User: This nanobody covers a mostly helical patch, with adjoining loop residues, on a DUF86 domain-containing protein from unclassified Elusimicrobiota.

Target: MLDRERILAKSGELERYLKELDEVFPANIEEYKKIEKKRSCERILQLIIECLIDIAKLFVKNLRLGIPSGENDLLKKLSEAKVLSASSAAALQSMRGFRNILIHDYADVDDALVFKYVMENSGDFDKIRREFLEFLKNGK

Starting binder: EVQLVESGGGLVQAGGSLRLSCVASGIDYDEFDGAWYRQPPGNERDWVATIFDKYIAYADSVKGRFTVSRDNAKNTLYLQMNSLEPEDTATYYCWDIMDDIWGQGTLVTVSS

Predicted structure:
Amino acid sequence: MLDRERILAKSGELERYLKELDEVFPANIEEYKKIEKKRSCERILQLIIECLIDIAKLFVKNLRLGIPSGENDLLKKLSEAKVLSASSAAALQSMRGFRNILIHDYADVDDALVFKYVMENSGDFDKIRREFLEFLKNGK
Amino acid sequence: EVQLVESGGGLVQAGGSLRLSCVASGIDYDEFDGAWYRQPPGNERDWVATIFDKYIAYADSVKGRFTVSRDNAKNTLYLQMNSLEPEDTATYYCWDIMDDIWGQGTLVTVSS
């Protein structure tokens, strides 16, 4: 049985962070390198990814897909249960790695990688959110 | 359980080259995403290079001299180090990004 209220609350939280990222994230790397811009973007990105993982954990728990042996197994279970498409599960897996880079980031040395990753992959944040909500809507 | 073993370190004269390897066991995914860090004697650990998905990045101090690469079939991450300088002397560590696990390190000593 899905905890619809808790999943919807987390989705609302995620939507707020996505709006914040759209508002803050600059179009060019020179603006991104400004320390206040960089730090706010990195924090918002961490919050987005943590929120996506939290929702994924709620689905695994509520659908009784078993106790995952790690975060990689978590996403495999969701793909097999068709909560996420294979491409969205792969994207969320990539986001796990990206979060680890942000956590261990010695800031100035990774700016180009972080900026490029967000420019190329940020569309997947909302795509994954929509897939979660679509699964919830179908009454599972 | 994922484990990392670095190798290829040693003593080399300035201007020389070394290739470091990091072999991973127990990986549950097809692509080895990783990074190299180094710790000079008596100093903190510094980032060197990252290979993550299609993205590659280098610290400014090693750009043009070092190349990170991988062989996913062998679960191995490489660091090719050319034009070595005494300032490159350090213990080099491999980091597995996906599992957040470090190797034990391999010592590189660059003599004048």

What does that surface offer?

Expert: The target presents a nonpolar stretch around Gly97, Phe98, Ile101, Leu113 and Tyr117, along with charges at Arg96, Asp110 and Glu120. Numbering is sequential along each chain, with no antibody scheme. All structures and outcomes here are computed, and none is confirmed by experiment.

User: Binder Lys54 forms a salt bridge with target Glu120. Which direction does binding move with Lys54 to Ser?

Expert: Sharply downward, in the prediction, so the parent stays. The variant has no reliable pose. Serine is short and uncharged, so losing the salt bridge is the likely cause.

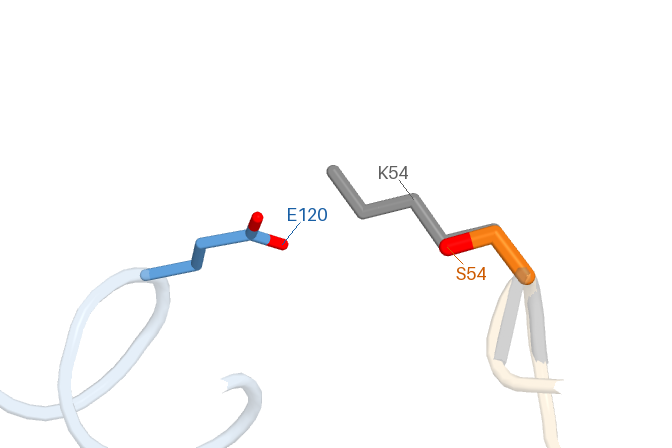
Lys54 to Ser, overlaid on the parent's pose, with the old side chain gray, the new one orange and target Glu120 blue. In every panel, a dashed line is a polar contact in that particular model; the description keeps to bonds found in a majority of the models.

User: Binder Ile97, in CDR3, rests on target Gly97 and Ile101, with a backbone hydrogen bond to Asn100. Would Ile97 to Leu bind any differently from the parent?

Expert: Yes, it is predicted to bind far more weakly, and is dropped. No convincing placement emerges. Leucine has the same size but branches farther from the backbone, which may fit poorly against this helix.

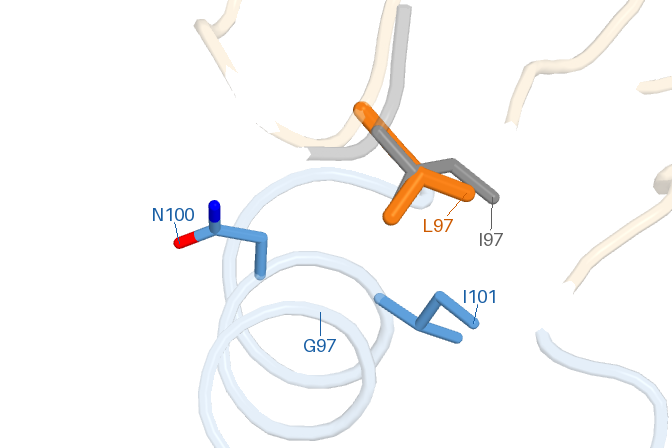
Ile97 to Leu beside target Gly97, Asn100 and Ile101.

User: Binder Tyr58, in CDR2, has no consistent target contact. Does Tyr58 to Ile improve binding, or is it a liability?

Expert: Neither; it is predicted to be neutral, and tyrosine stays. Isoleucine only grazes target Asp110, suggesting a peripheral position.

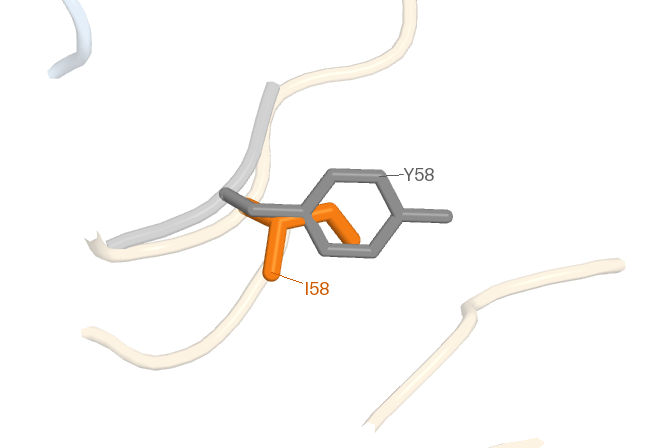
Tyr58 to Ile, with no target residue near enough to draw.

User: Binder Phe52, in CDR2, nestles against target Gly97, Phe98, Ile101 and Tyr117. Does the Phe52 to Trp variant enhance binding?

Expert: No, it greatly reduces predicted binding and is discarded. The binder cannot be placed with confidence, perhaps because the larger ring overfills this hollow.

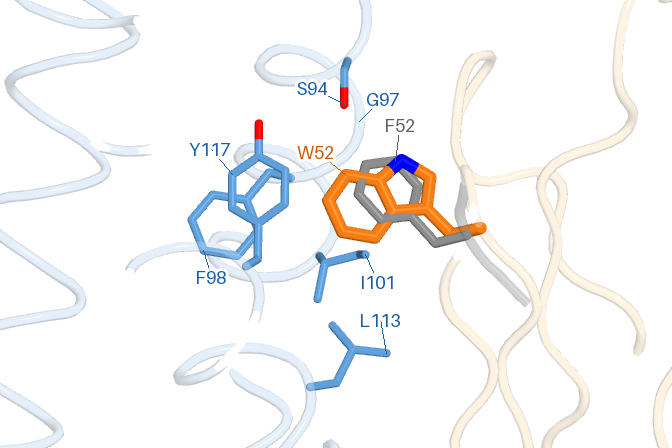
Phe52 to Trp among target Gly97, Phe98, Ile101 and Tyr117.

User: Binder Tyr55 lies against target Leu113, Lys116, Tyr117 and Glu120, and hydrogen bonds to Glu120 and Asn121. Which way does binding move with Tyr55 to Lys?

Expert: Steeply downward, as modelled, so tyrosine stays. The variant's pose is uncertain. Lysine could in principle pair with target Glu120, but probably cannot replace a broad ring tipped with a hydroxyl.

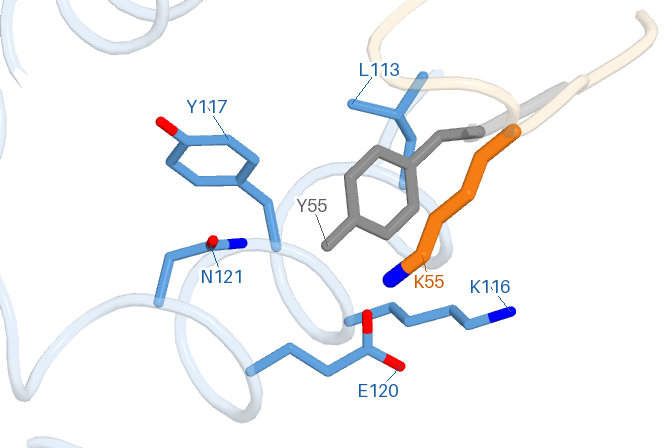
Tyr55 to Lys, overlaid on the parent's pose, with target Leu113, Lys116, Tyr117, Glu120 and Asn121.

User: Back at binder Ile97, over target Gly97 and Ile101, would Ile97 to Val bind any differently?

Expert: No, essentially no differently in the prediction, and isoleucine stays. Valine keeps both contacts and the backbone bond to target Asn100. Unlike leucine, it shares isoleucine's branching at the beta carbon, so shape seems to matter here.

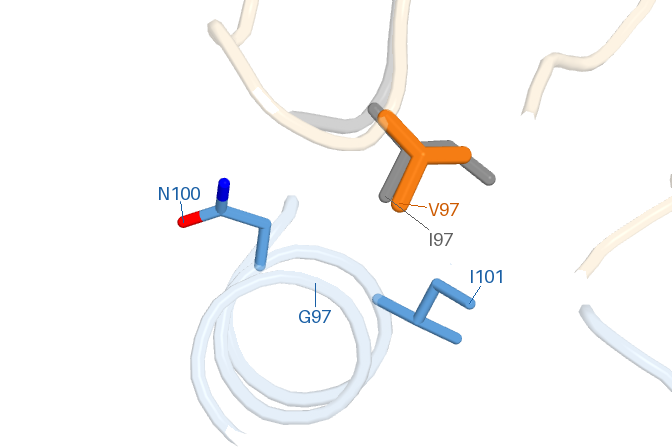
Ile97 to Val beside target Gly97, Asn100 and Ile101.

User: Binder Thr50, in CDR2, touches target Leu113. Is Thr50 to Met an improvement or a liability?

Expert: It improves predicted binding, and this variant becomes the parent. Methionine meets target Ile101 instead, while binder Met98 loses a backbone hydrogen bond to target Arg96. A longer, greasier side chain plausibly suits this nonpolar stretch.

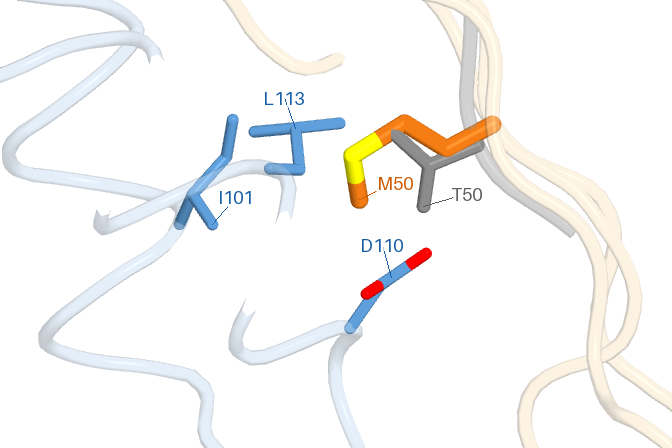
Thr50 to Met near target Ile101, Asp110 and Leu113.

User: Binder Tyr29, in CDR1, leans on target Asn72 in this parent. Does the Tyr29 to Asp variant enhance binding?

Expert: No, computed binding is about unaltered, and the mutation is not kept. Aspartate hydrogen bonds to target Gln93 instead, apparently an even trade.

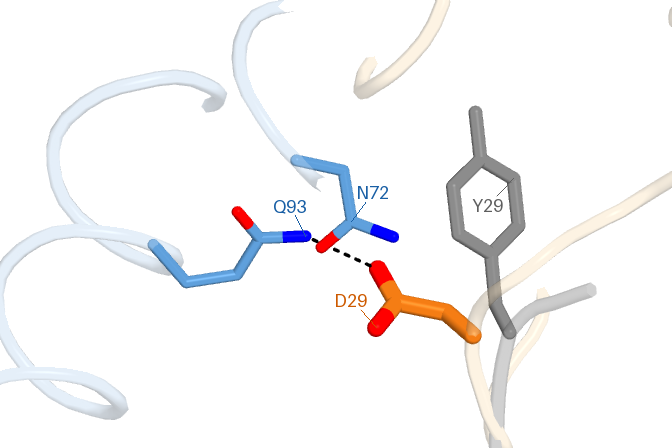
Tyr29 to Asp near target Asn72 and Gln93.

User: Where does binding move if that same ring by target Asn72 is replaced through Tyr29 to Thr?

Expert: Nowhere; the prediction stays roughly flat, and the parent stands. Threonine just brushes target Asn72 and Gln93, so the ring probably contributes little.

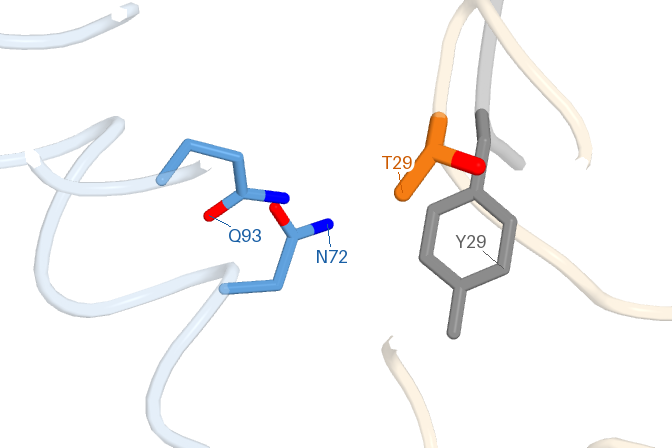
Tyr29 to Thr near target Asn72 and Gln93.

User: Binder Met98, in CDR3, lies along target Gln93, Arg96 and Gly97, with a backbone hydrogen bond to Asn100. Would Met98 to Asp bind any differently?

Expert: No, expected binding is much the same, so methionine stays. Aspartate hydrogen bonds to target Gln93 and makes backbone bonds to Arg96 and Asn100. The added polar contacts may offset the lost packing.

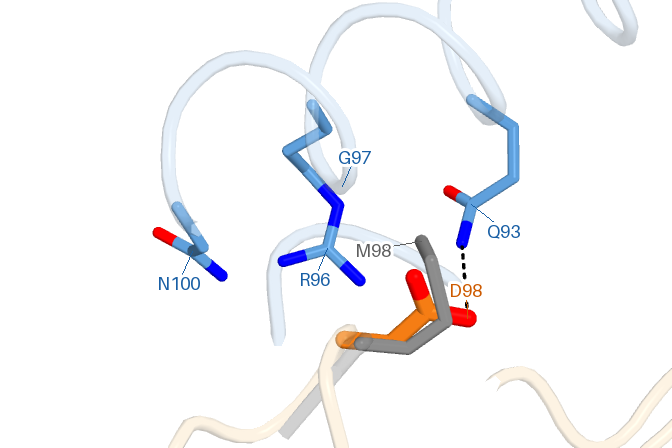
Met98 to Asp beside target Gln93, Arg96, Gly97 and Asn100.

User: Binder Ala57, in CDR2, touches target Asp110 and Leu113. Does Ala57 to Arg help binding or hinder it?

Expert: It helps, by prediction, and joins Met50 in the parent. Arginine still touches target Leu113 and forms a salt bridge with Asp110, the likely source of the gain. Neighbors shift too: binder Trp47 leaves target Asp110, binder Trp47 and Met50 replace Tyr37 and Trp102 against target Tyr106, and Met50 also reaches target Leu113.

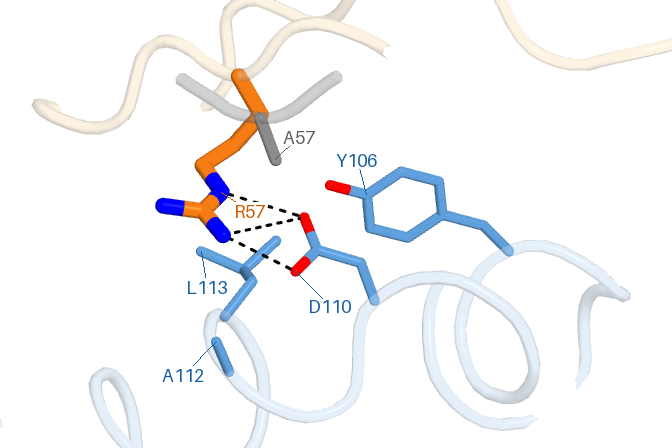
Ala57 to Arg near target Tyr106, Asp110, Ala112 and Leu113.

User: Binder Met98 still lies along target Gln93, Arg96 and Gly97. Does the Met98 to Arg variant enhance binding?

Expert: Yes, it enhances modelled binding and is carried forward. Arginine rests on target Gln93, with backbone bonds to Arg96 and Asn100. Binder Asp99 gains a salt bridge to target Arg96, and binder Ile27 meets target Asn72 as binder Asp28 loses its bond there. Binder Arg57 leaves target Leu113. The new arginine forms no salt bridge itself, so the benefit may come from how the loops settle.

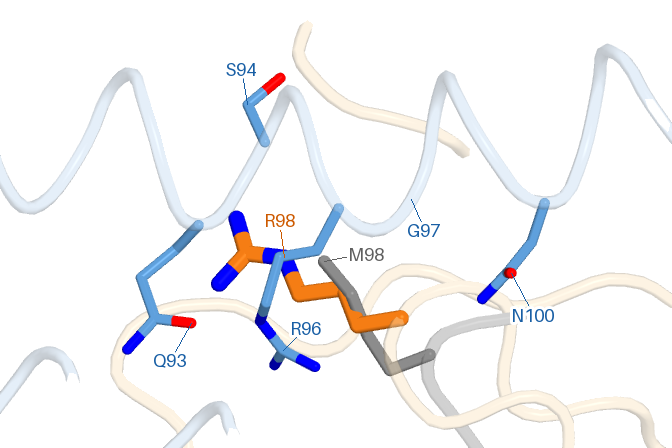
Met98 to Arg beside target Gln93, Arg96, Gly97 and Asn100.

User: Binder Asp28, in CDR1, now has a backbone hydrogen bond to target Lys76. Which direction does binding move with Asp28 to Asn?

Expert: Predicted binding holds about level, and the parent is unchanged. Asparagine keeps that bond, which presumably needs no side-chain charge.

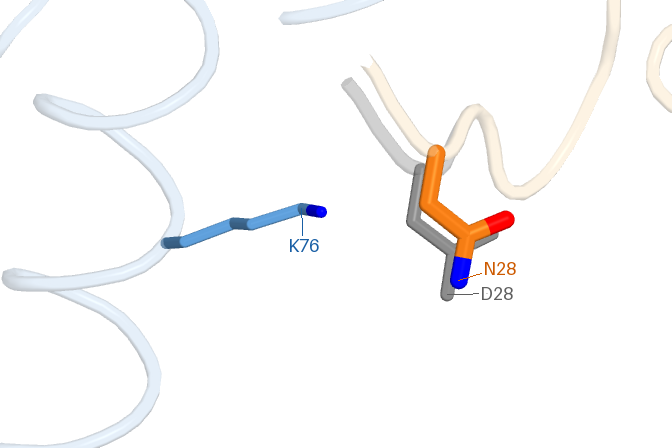
Asp28 to Asn near target Lys76.

User: Binder Arg98 has its contact with target Gln93 and backbone bonds to Arg96 and Asn100. Would Arg98 to Tyr bind any differently?

Expert: Yes, more weakly in the prediction, so arginine stays. Tyrosine touches target Gln93 and Gly97 and keeps the bond to Asn100, but loses the one to Arg96. Binder Asp28 replaces Ile27 at target Asn72, and binder Asp100 bonds to target His104. The lost bond may matter, but aspartate also makes it without a gain, so the contacts explain this only partly.

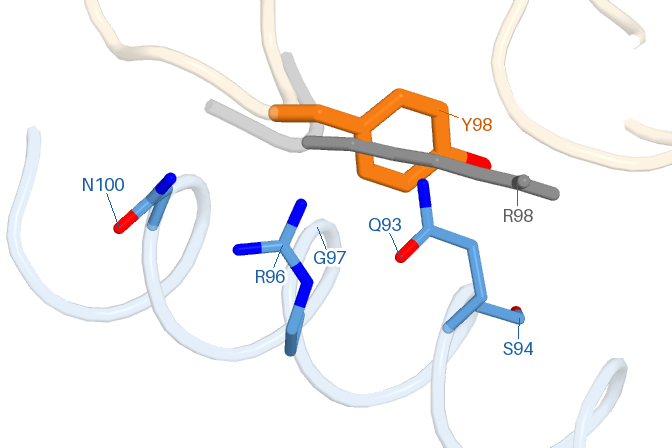
Arg98 to Tyr beside target Gln93, Arg96, Gly97 and Asn100.

User: Binder Tyr29 now only skims target Asn72. Does Tyr29 to Phe improve binding, or is it a liability?

Expert: Neither; it computes as neutral and is not kept. Phenylalanine makes no lasting contact, again suggesting that little depends on this side chain.

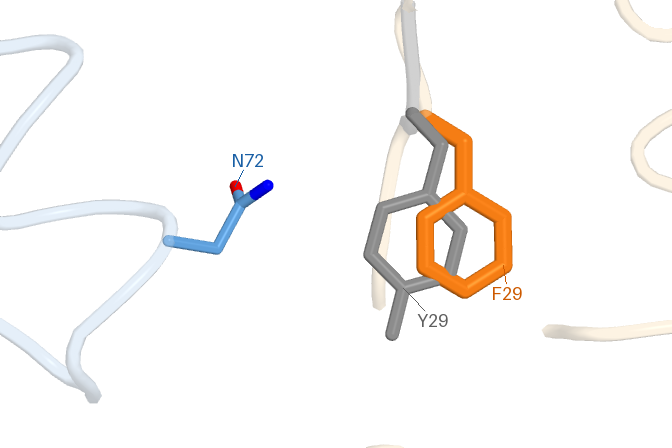
Tyr29 to Phe near target Asn72.

User: Binder Phe52 now sits among target Ser94, Gly97, Phe98, Ile101 and Tyr117. Does the Phe52 to Gln variant enhance binding?

Expert: No, predicted binding falls steeply, and phenylalanine stays. Glutamine hydrogen bonds to the backbone of target Ser94 and touches Ile101, but gives up Gly97, Phe98 and Tyr117. Binder Tyr55 loses its packing against target Glu120, and binder Asp100 replaces Trp102 at target His104. Together with the tryptophan result, this suggests the site needs a nonpolar ring of limited size.

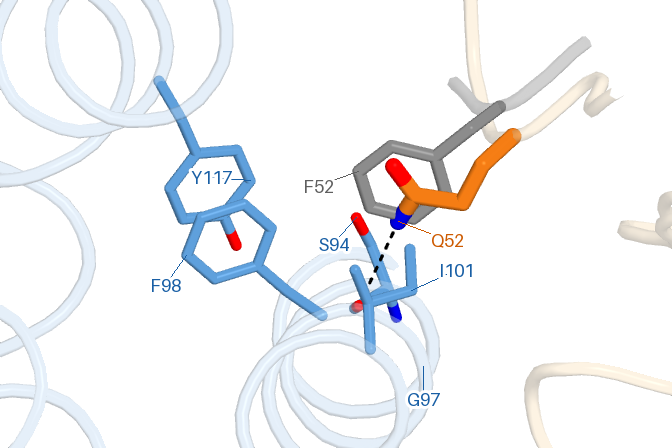
Phe52 to Gln among target Ser94, Gly97, Phe98, Ile101 and Tyr117.

User: Which design comes out best overall?

Expert: The one combining Thr50 to Met, Ala57 to Arg and Met98 to Arg. It is predicted to bind far better than the start, with a confidently modelled interface.

Final binder: EVQLVESGGGLVQAGGSLRLSCVASGIDYDEFDGAWYRQPPGNERDWVAMIFDKYIRYADSVKGRFTVSRDNAKNTLYLQMNSLEPEDTATYYCWDIRDDIWGQGTLVTVSS

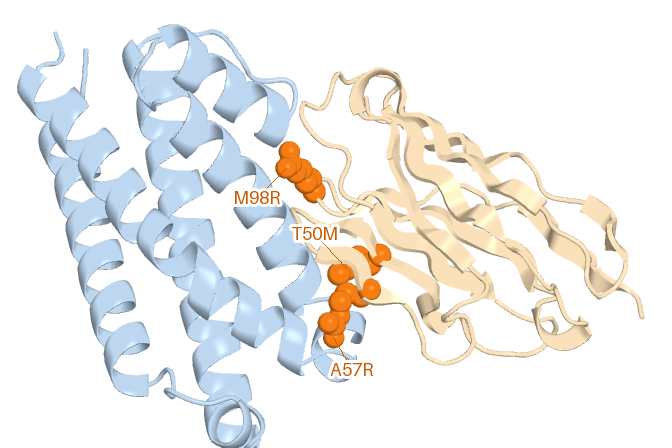
The final complex, with the target pale blue, the binder pale orange and the side chains that differ from the start as orange spheres.

User: What does this target want from a binder?

Expert: In CDR2, the predictions favor Phe52 over the target's Gly97 patch, Tyr55 for packing and hydrogen bonds, and a flexible nonpolar Met50. They also favor positive charges, Lys54 and Arg57, facing target Glu120 and Asp110 respectively.

In CDR3, they favor isoleucine or valine at 97 and arginine at 98, with backbone bonds to the target helix and binder Asp99 paired with target Arg96. Binder Tyr37, Trp47, Trp95 and Trp102 cover the area around target His104 and Tyr106, though no variant tests them. Binder positions 28, 29 and 58 tolerate the mutations tried without gaining from them.

The predictions argue against enlarging the binder's ring at 52 or making it polar, removing the charge at 54, and placing lysine at 55, leucine at 97 or tyrosine at 98.